# Fitting a nanobody to the helices and strand of an acylphosphatase

This site on acylphosphatase from Campylobacterales posed a mixed chemical problem. Its helices offered a hydrophobic patch bordered by lysines and glutamates, and a strand ran nearby. A binder had to cover the nonpolar surface while accommodating charges of both signs and polar groups that are costly to take out of water.

Target sequence: MTLHILISGVVQGVGYRNFAQKKARELEITGSIRNLEDFRVEVYASAADMEFLNAFVSLLKIGPERARVDTVQTKIIPPKAFQDFVILRD

Starting nanobody (VHH) sequence: EVQLVESGGGLVQPGRSLTLSCAASGFTVSDYAMGWYRQAPGKQRELVALISGSITFYADSVKGRFTISRDNAKNSIYLQMNSLRPEDTALYYCAKDRTPLVTLITSGYYYWGQGTQVTVSS

A model of the two together, with the target as the first chain:
């Protein structure tokens, strides 16, 4: 099962992507995270069990100490395979 | 009406244990991610423990010492705090995620209780 997640707020330049990667690995979530040009953060998150994805989304709504997370939008998408949880830099 | 009532805080000596309780009403605790947060004076709020379905998650500073649990019959969550240290001193809040997996558009998308004070000192 795979989620497409869009996050808005003060979420770039505050350690958000490193926070998310650490939490994803602790929850065995695979996927990717990247900063978007409109200052949002985009996440793809895959796990075998929705309970892990629910926990991960709850952590993303918190974010690291320096972030202010204003919105988290999630959408279930067709399953994608990922090897790890990677930070994609442009 | 969502209510979260924390209890079980107090003054304890280092090395001792406490159990915090959070009685919930207005929703079913098993349907949501629930957590314990803490805030020490002059510091920002930090996550201590999270429970969602059968998944638990802990801050690194409390792993192995604290255990979050849920009792669905009592519609409550608990935090068992063992081997308490002075740095665990804080106001502890019970928190409910507003929604498990829906679009959230606002700040403050956790619902918070009033907090229970834990003080660890000699």
């Amino acid at each position: 099962m795979t989620l497409h997640i869009l996050i808005s707020g003060v979420v770039q330049g505050v350690g958000y992507r490193n926070f998310a990667q650490k939490k994803a690995r602790e929850l065995e979530i695979t996927g990717s995270i990247r900063n978007l040009e409109d200052f949002r953060v985009e996440v793809y998150a895959s796990a075998a069990d929705m309970e892990f994805l629910n926990a991960f989304v709850s952590l993303l709504k918190i974010g690291p100490e320096r972030a202010r997370v204003d919105t988290v939008q999630t959408k279930i998408i067709p399953p994608k395979a990922f090897q790890d949880f990677v930070i994609l830099r442009d | 009406e969502v209510q979260l009532v924390e209890s079980g805080g107090g003054l304890v000596q280092p090395g001792r244990s406490l159990t915090l309780s959070c009685a919930a009403s207005g929703f079913t605790v098993s349907d949501y991610a629930m957590g314990w947060y803490r805030q020490a004076p002059g510091k920002q709020r930090e996550l201590v423990a999270l429970i969602s379905g059968s998944i638990t998650f802990y801050a690194d500073s409390v792993k192995g010492r604290f255990t979050i649990s849920r009792d669905n019959a009592k519609n409550s969550i608990y935090l068992q705090m063992n081997s308490l240290r002075p740095e665990d001193t804080a106001l502890y809040y019970c928190a409910k995620d507003r929604t498990p997996l829906v679009t959230l558009i606002t700040s403050g998308y956790y619902y918070w209780g009033q907090g229970t004070q834990v003080t660890v000192s000699s």

All structures and binding outcomes here were computed, and none was measured. Each step was compared with the parent sequence, meaning the best design at that point. Numbering is sequential along each chain and follows no antibody scheme.

## 1. S52A

The S52A variant was predicted to bind about as well as the parent sequence. In CDR2, Ala52 rested against target Ala55 as serine had. Elsewhere, binder Leu104 gained contacts with target Thr74 and Ile76, while binder Leu50 and Asp97 lost theirs with target Ser58. Such gains and losses may have cancelled out, and Ser52 stayed.

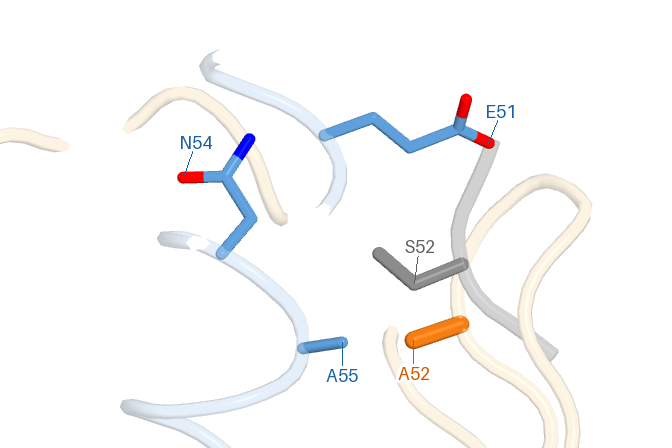
S52A beside target Glu51, Asn54 and Ala55, with the old side chain in gray, the new one in orange and target residues in blue. Dashes in these pictures mark polar contacts in a single prediction; some don't hold up in repeat predictions, and the text doesn't count them.

## 2. V102G

The model indicated that V102G greatly strengthened the interface. Val102, in CDR3, had only grazed target Thr74, and glycine scarcely reached target Asn54. Nearby, however, binder Leu104 gained a backbone-to-backbone hydrogen bond with target Thr74. Contacts on the helices also shifted, with binder Phe57 leaving target Lys23 and Glu26 and meeting Ala55.

Glycine allows backbone angles that branched valine resists, so it probably let the loop settle along the target strand. V102G was carried forward.

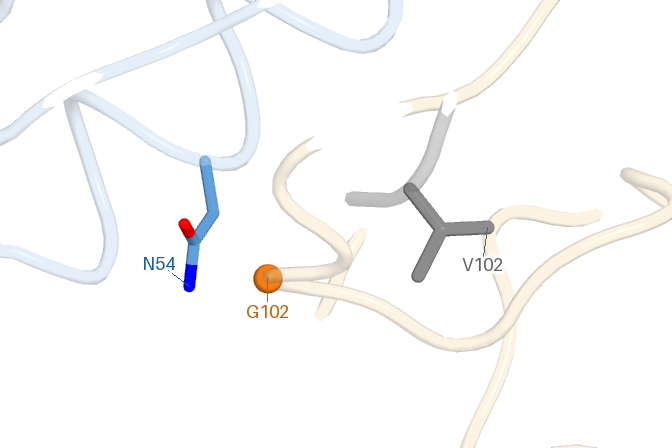
V102G near target Asn54, with the old binder laid onto the new pose.

## 3. T106I

For predicted binding, T106I was severely detrimental. Thr106 in CDR3 had hydrogen-bonded to target Lys61 and paired its backbone with that of target Val72. Isoleucine lay against target Thr71, Val72 and Gln73 but made neither bond. Replacing the hydroxyl with a larger hydrocarbon group apparently cost both the lysine's polar partner and the loop's alignment with the strand. Thr106 was retained.

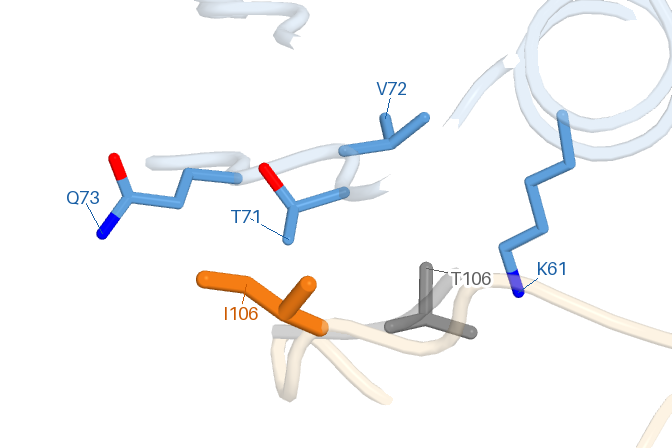
T106I with target Lys61, Thr71, Val72 and Gln73.

## 4. T106N

With T106N included, the binder was expected to underperform the parent sequence. Asparagine preserved the hydrogen bonds to target Lys61 and Val72. However, binder Gly108 lost its backbone pairing with target Val69, and binder Leu104 no longer nestled against target Thr74. Polarity alone thus seemed insufficient, and threonine's compact shape may also have helped position its neighbors. The change was dropped.

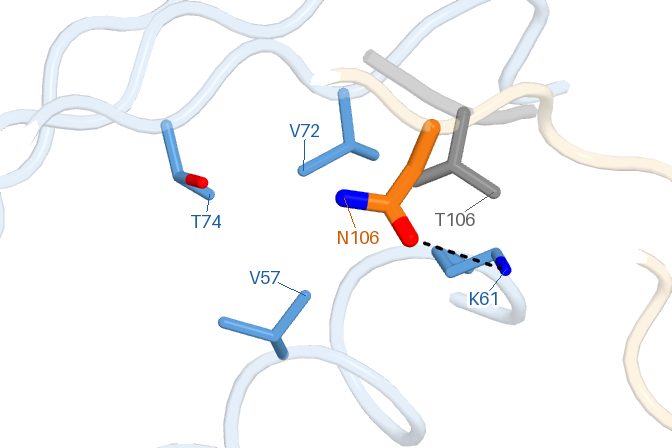
T106N among target Val57, Lys61, Val72 and Thr74.

## 5. S54R

The binder bearing S54R performed like the parent sequence in the model. Ser54 in CDR2 had hydrogen-bonded to target Glu51 through both side chain and backbone. Arginine kept the backbone bond and formed salt bridges with target Asp49 and Glu51. The cost of desolvating and ordering a long, charged side chain may have offset that attraction. Ser54 stayed.

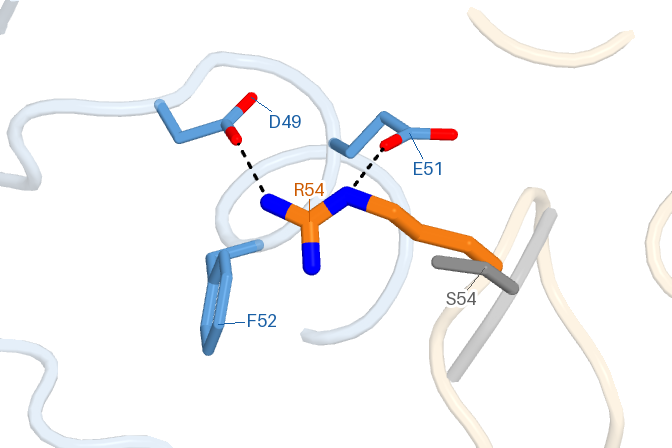
S54R with target Asp49, Glu51 and Phe52.

## 6. G102N

The G102N variant was predicted to bind the target worse. Asparagine made a hydrogen bond to target Asn54, which glycine had only brushed, but binder Leu104 lost its packing against target Thr74. Together with the valine result, this suggested that backbone freedom mattered more here than a direct contact. Gly102 was retained.

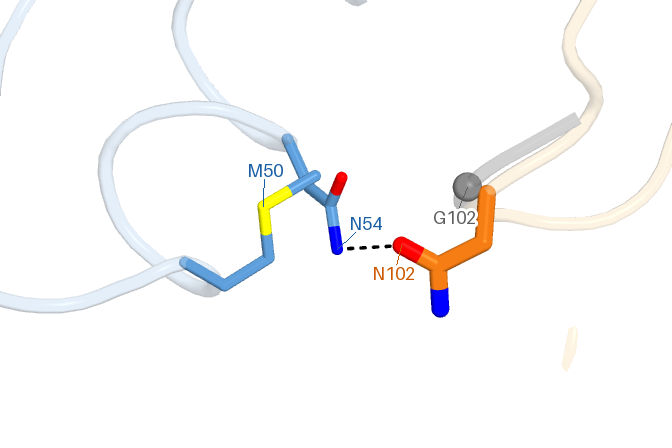
G102N near target Met50 and Asn54.

## 7. F57N

According to the model, F57N strengthened the interface. Phe57 in CDR2 had lain against target Leu27, Ala55 and Leu59. Asparagine kept the Leu59 contact and hydrogen-bonded to target Lys23 and Glu26. This position sat where the hydrophobic patch met its charged rim, and an amide, which both accepts and donates hydrogen bonds, plausibly suited a lysine and a glutamate at once. F57N joined V102G in the parent sequence.

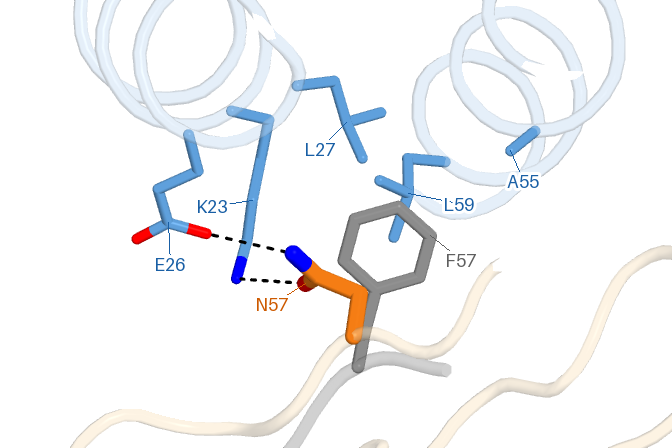
F57N with target Lys23, Glu26, Leu27, Ala55 and Leu59.

## 8. S52A

On the F57N/V102G background, S52A was beneficial for predicted binding. Serine and alanine both touched target Ala55, so the contacts did not explain the gain. Shedding a hydroxyl beside a nonpolar residue may have helped once the surroundings had changed. The same change had been neutral in step 1, so its value depended on the rest of the binder. S52A was carried forward.

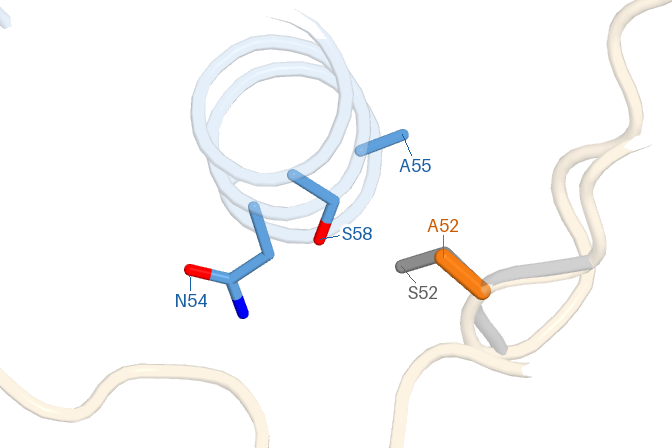
S52A near target Asn54, Ala55 and Ser58.

## 9. D97W

A binder that included D97W was expected to fall far behind the parent sequence. Asp97 in CDR3 had formed a salt bridge with target Lys61. Tryptophan instead pressed against target Ser58, Lys61 and Ile62 and hydrogen-bonded to the Ser58 backbone.

Meanwhile, binder Leu47 lost contact with target Ile62, binder Leu104 lost its packing against target Thr74, and binder Gly108 came unpaired from target Val69. The indole probably both deprived the lysine of a countercharge and crowded the interface. Asp97 stayed.

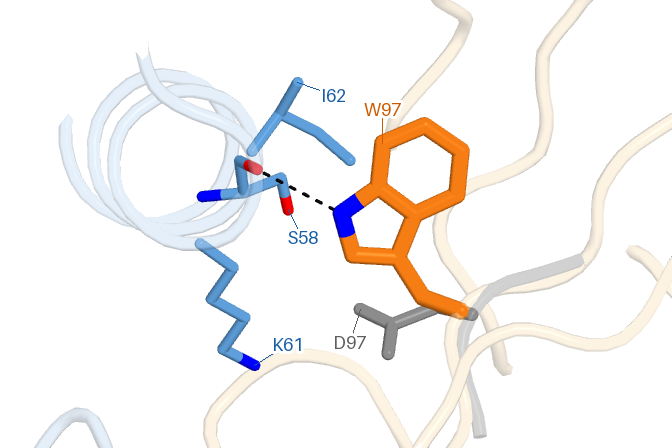
D97W with target Ser58, Lys61 and Ile62.

## 10. N57E

The binder bearing N57E underperformed the parent sequence in the prediction. Asparagine had hydrogen-bonded to both target Lys23 and Glu26. Glutamate formed a salt bridge with Lys23 but brought its negative charge close to Glu26, and repulsion likely outweighed the gain. Binder Gln44 also lost contact with target Glu65. Asn57 was retained.

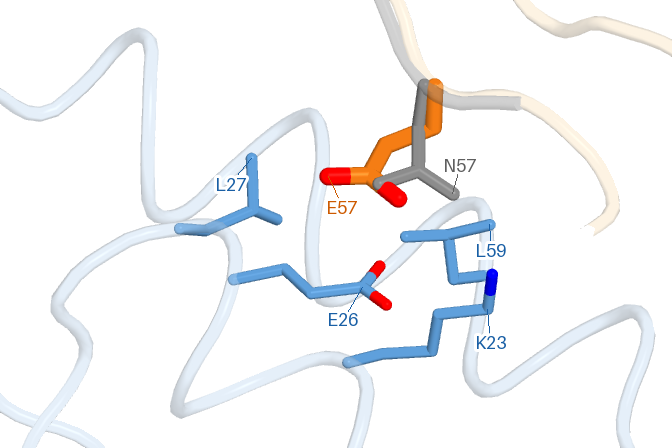
N57E among target Lys23, Glu26, Leu27 and Leu59.

## 11. I55W

The I55W variant was predicted to bind far worse. Ile55 in CDR2 had fitted against target Glu51, Phe52 and Ala55. With tryptophan, the binder could not be placed reliably, so no new contacts could be assigned. The indole may simply have been too large for this spot on the helix. The change was dropped.

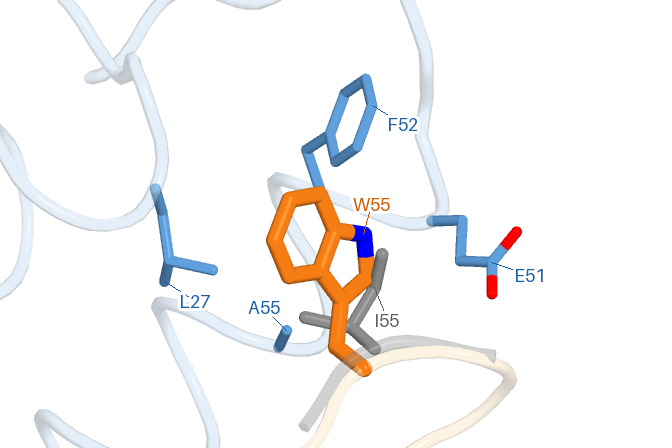
I55W with target Leu27, Glu51, Phe52 and Ala55.

## 12. I55V

The model indicated that I55V left the interface intact. Valine, one carbon smaller, met the same target residues as isoleucine: Glu51, Phe52 and Ala55. A modest branched aliphatic group appeared sufficient, but with no clear gain, Ile55 stayed.

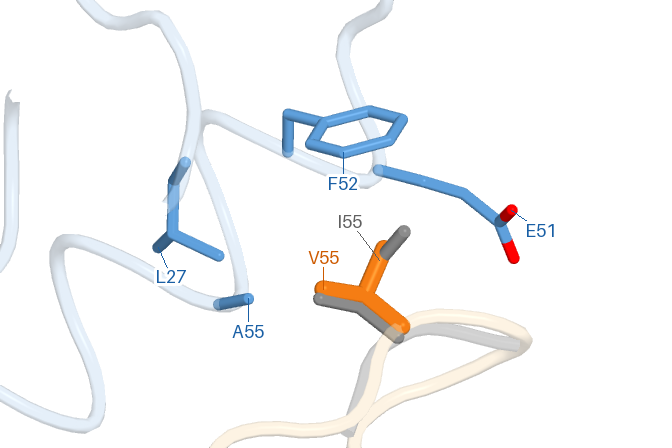
I55V beside target Leu27, Glu51, Phe52 and Ala55.

## 13. Y109K

For computed binding, Y109K was neutral. Tyr109 in CDR3 had hydrogen-bonded to target Asp70, whereas lysine found no lasting partner despite its complementary charge. The tyrosine's bond therefore seemed to contribute little, perhaps because water could replace it. The parent sequence was unchanged.

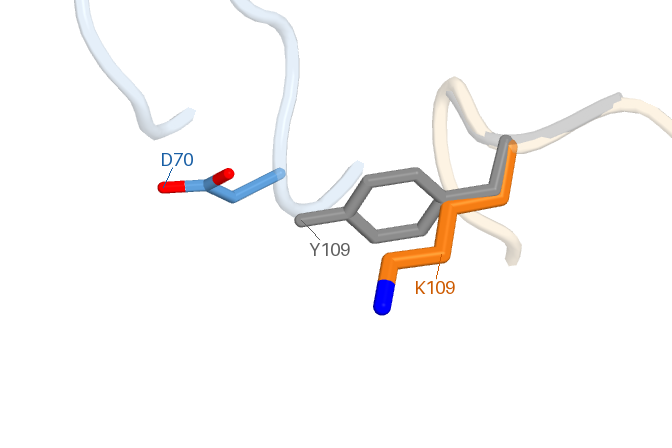
Y109K and target Asp70.

## 14. N57H

With N57H present, the binder was expected to trail the parent sequence. Histidine kept the hydrogen bond to target Lys23 and the contact with target Leu59, but lost the bond to target Glu26. The backbone of binder Tyr58 also lost its bond to Lys23, and binder Leu104 its packing against target Thr74. The ring apparently could not reproduce the smaller amide's geometry. Asn57 stayed.

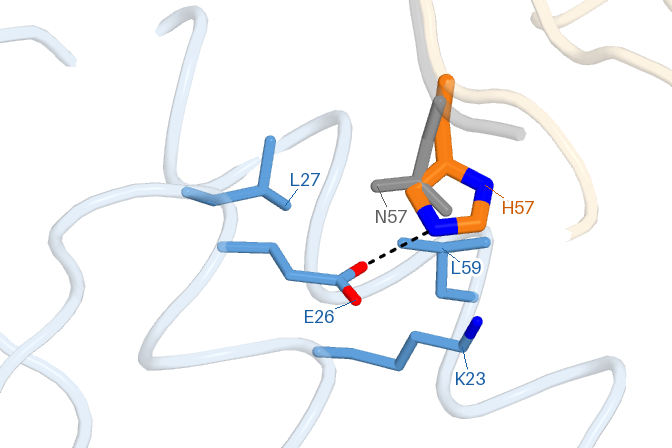
N57H with target Lys23, Glu26, Leu27 and Leu59.

## 15. A52R

The binder bearing A52R fell far short of the parent sequence in the model. Alanine had sat directly against target Ala55, and the arginine variant gave no trustworthy bound arrangement. A long, charged side chain probably had no room so close to the helix. Ala52 was retained.

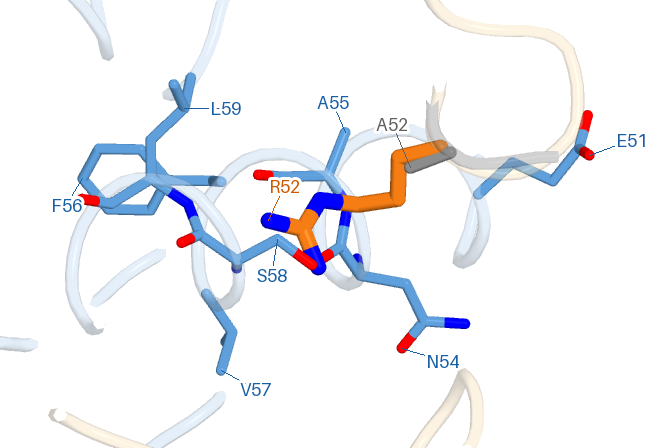
A52R laid onto the earlier design's pose, near target Glu51, Asn54, Ala55, Ser58 and Leu59.

## 16. Y109R

The Y109R variant was predicted to bind about as well as the parent sequence. Like lysine, arginine gave up the hydrogen bond to target Asp70 and made no persistent contact in its place. A nearby acid evidently did not guarantee a salt bridge. Tyr109 stayed.

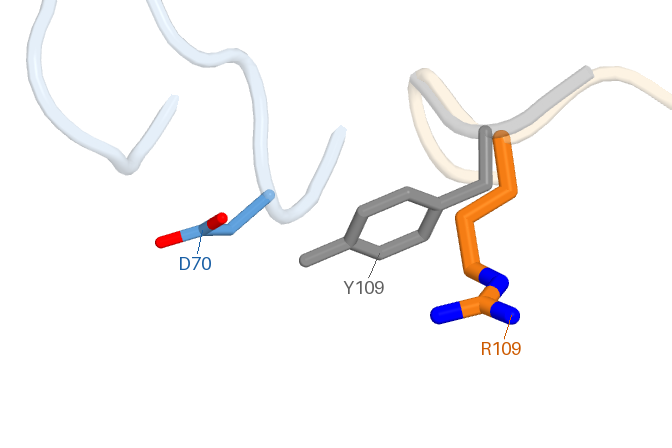
Y109R and target Asp70.

## The best design and what the target favored

The best design was S52A/F57N/V102G. It had a confidently modelled interface and was predicted to bind far better than the starting nanobody.

Final sequence: EVQLVESGGGLVQPGRSLTLSCAASGFTVSDYAMGWYRQAPGKQRELVALIAGSITNYADSVKGRFTISRDNAKNSIYLQMNSLRPEDTALYYCAKDRTPLGTLITSGYYYWGQGTQVTVSS

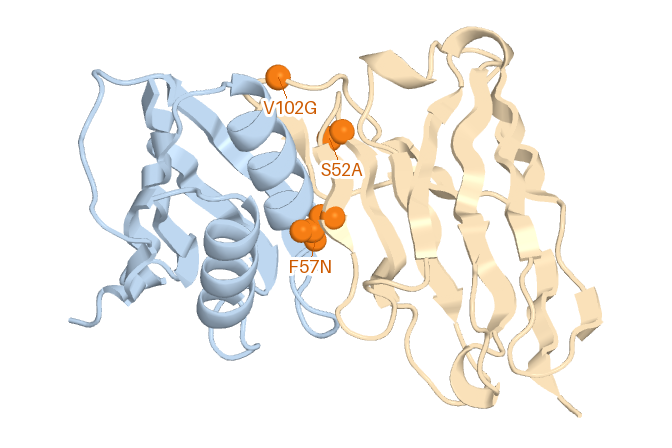
The whole final complex, with the target in pale blue, the binder in pale orange and the side chains that differ from the start as orange spheres.

Along the target strand, the predictions favored a CDR3 that paired backbone to backbone, with binder Leu104, Thr106 and Gly108 meeting target Thr74, Val72 and Val69, respectively. Glycine did best at binder position 102, probably by letting the loop take that shape. Target Lys61 was best served by compact polar partners, Asp97 for a salt bridge and Thr106 for a hydrogen bond.

On the helices, the predictions favored small to medium nonpolar side chains around target Ala55: alanine at binder position 52, once the other changes were present, and isoleucine or valine at 55. Binder Tyr37, Leu47 and Tyr110 covered target Ile62, and binder Leu50 met target Leu59, though these positions were not varied. At binder position 57, a small neutral amide best matched the opposite charges of target Lys23 and Glu26.

The predictions argued against bulky replacements at binder positions 52, 55 and 97, a ring or negative charge at 57, and changes that loosened CDR3 from the strand. Positive charge at 54 or 109 was tolerated but brought no predicted benefit. Overall, they favored compact side chains that let the binder lie against both helices and strand while giving the charged rim suitable polar partners.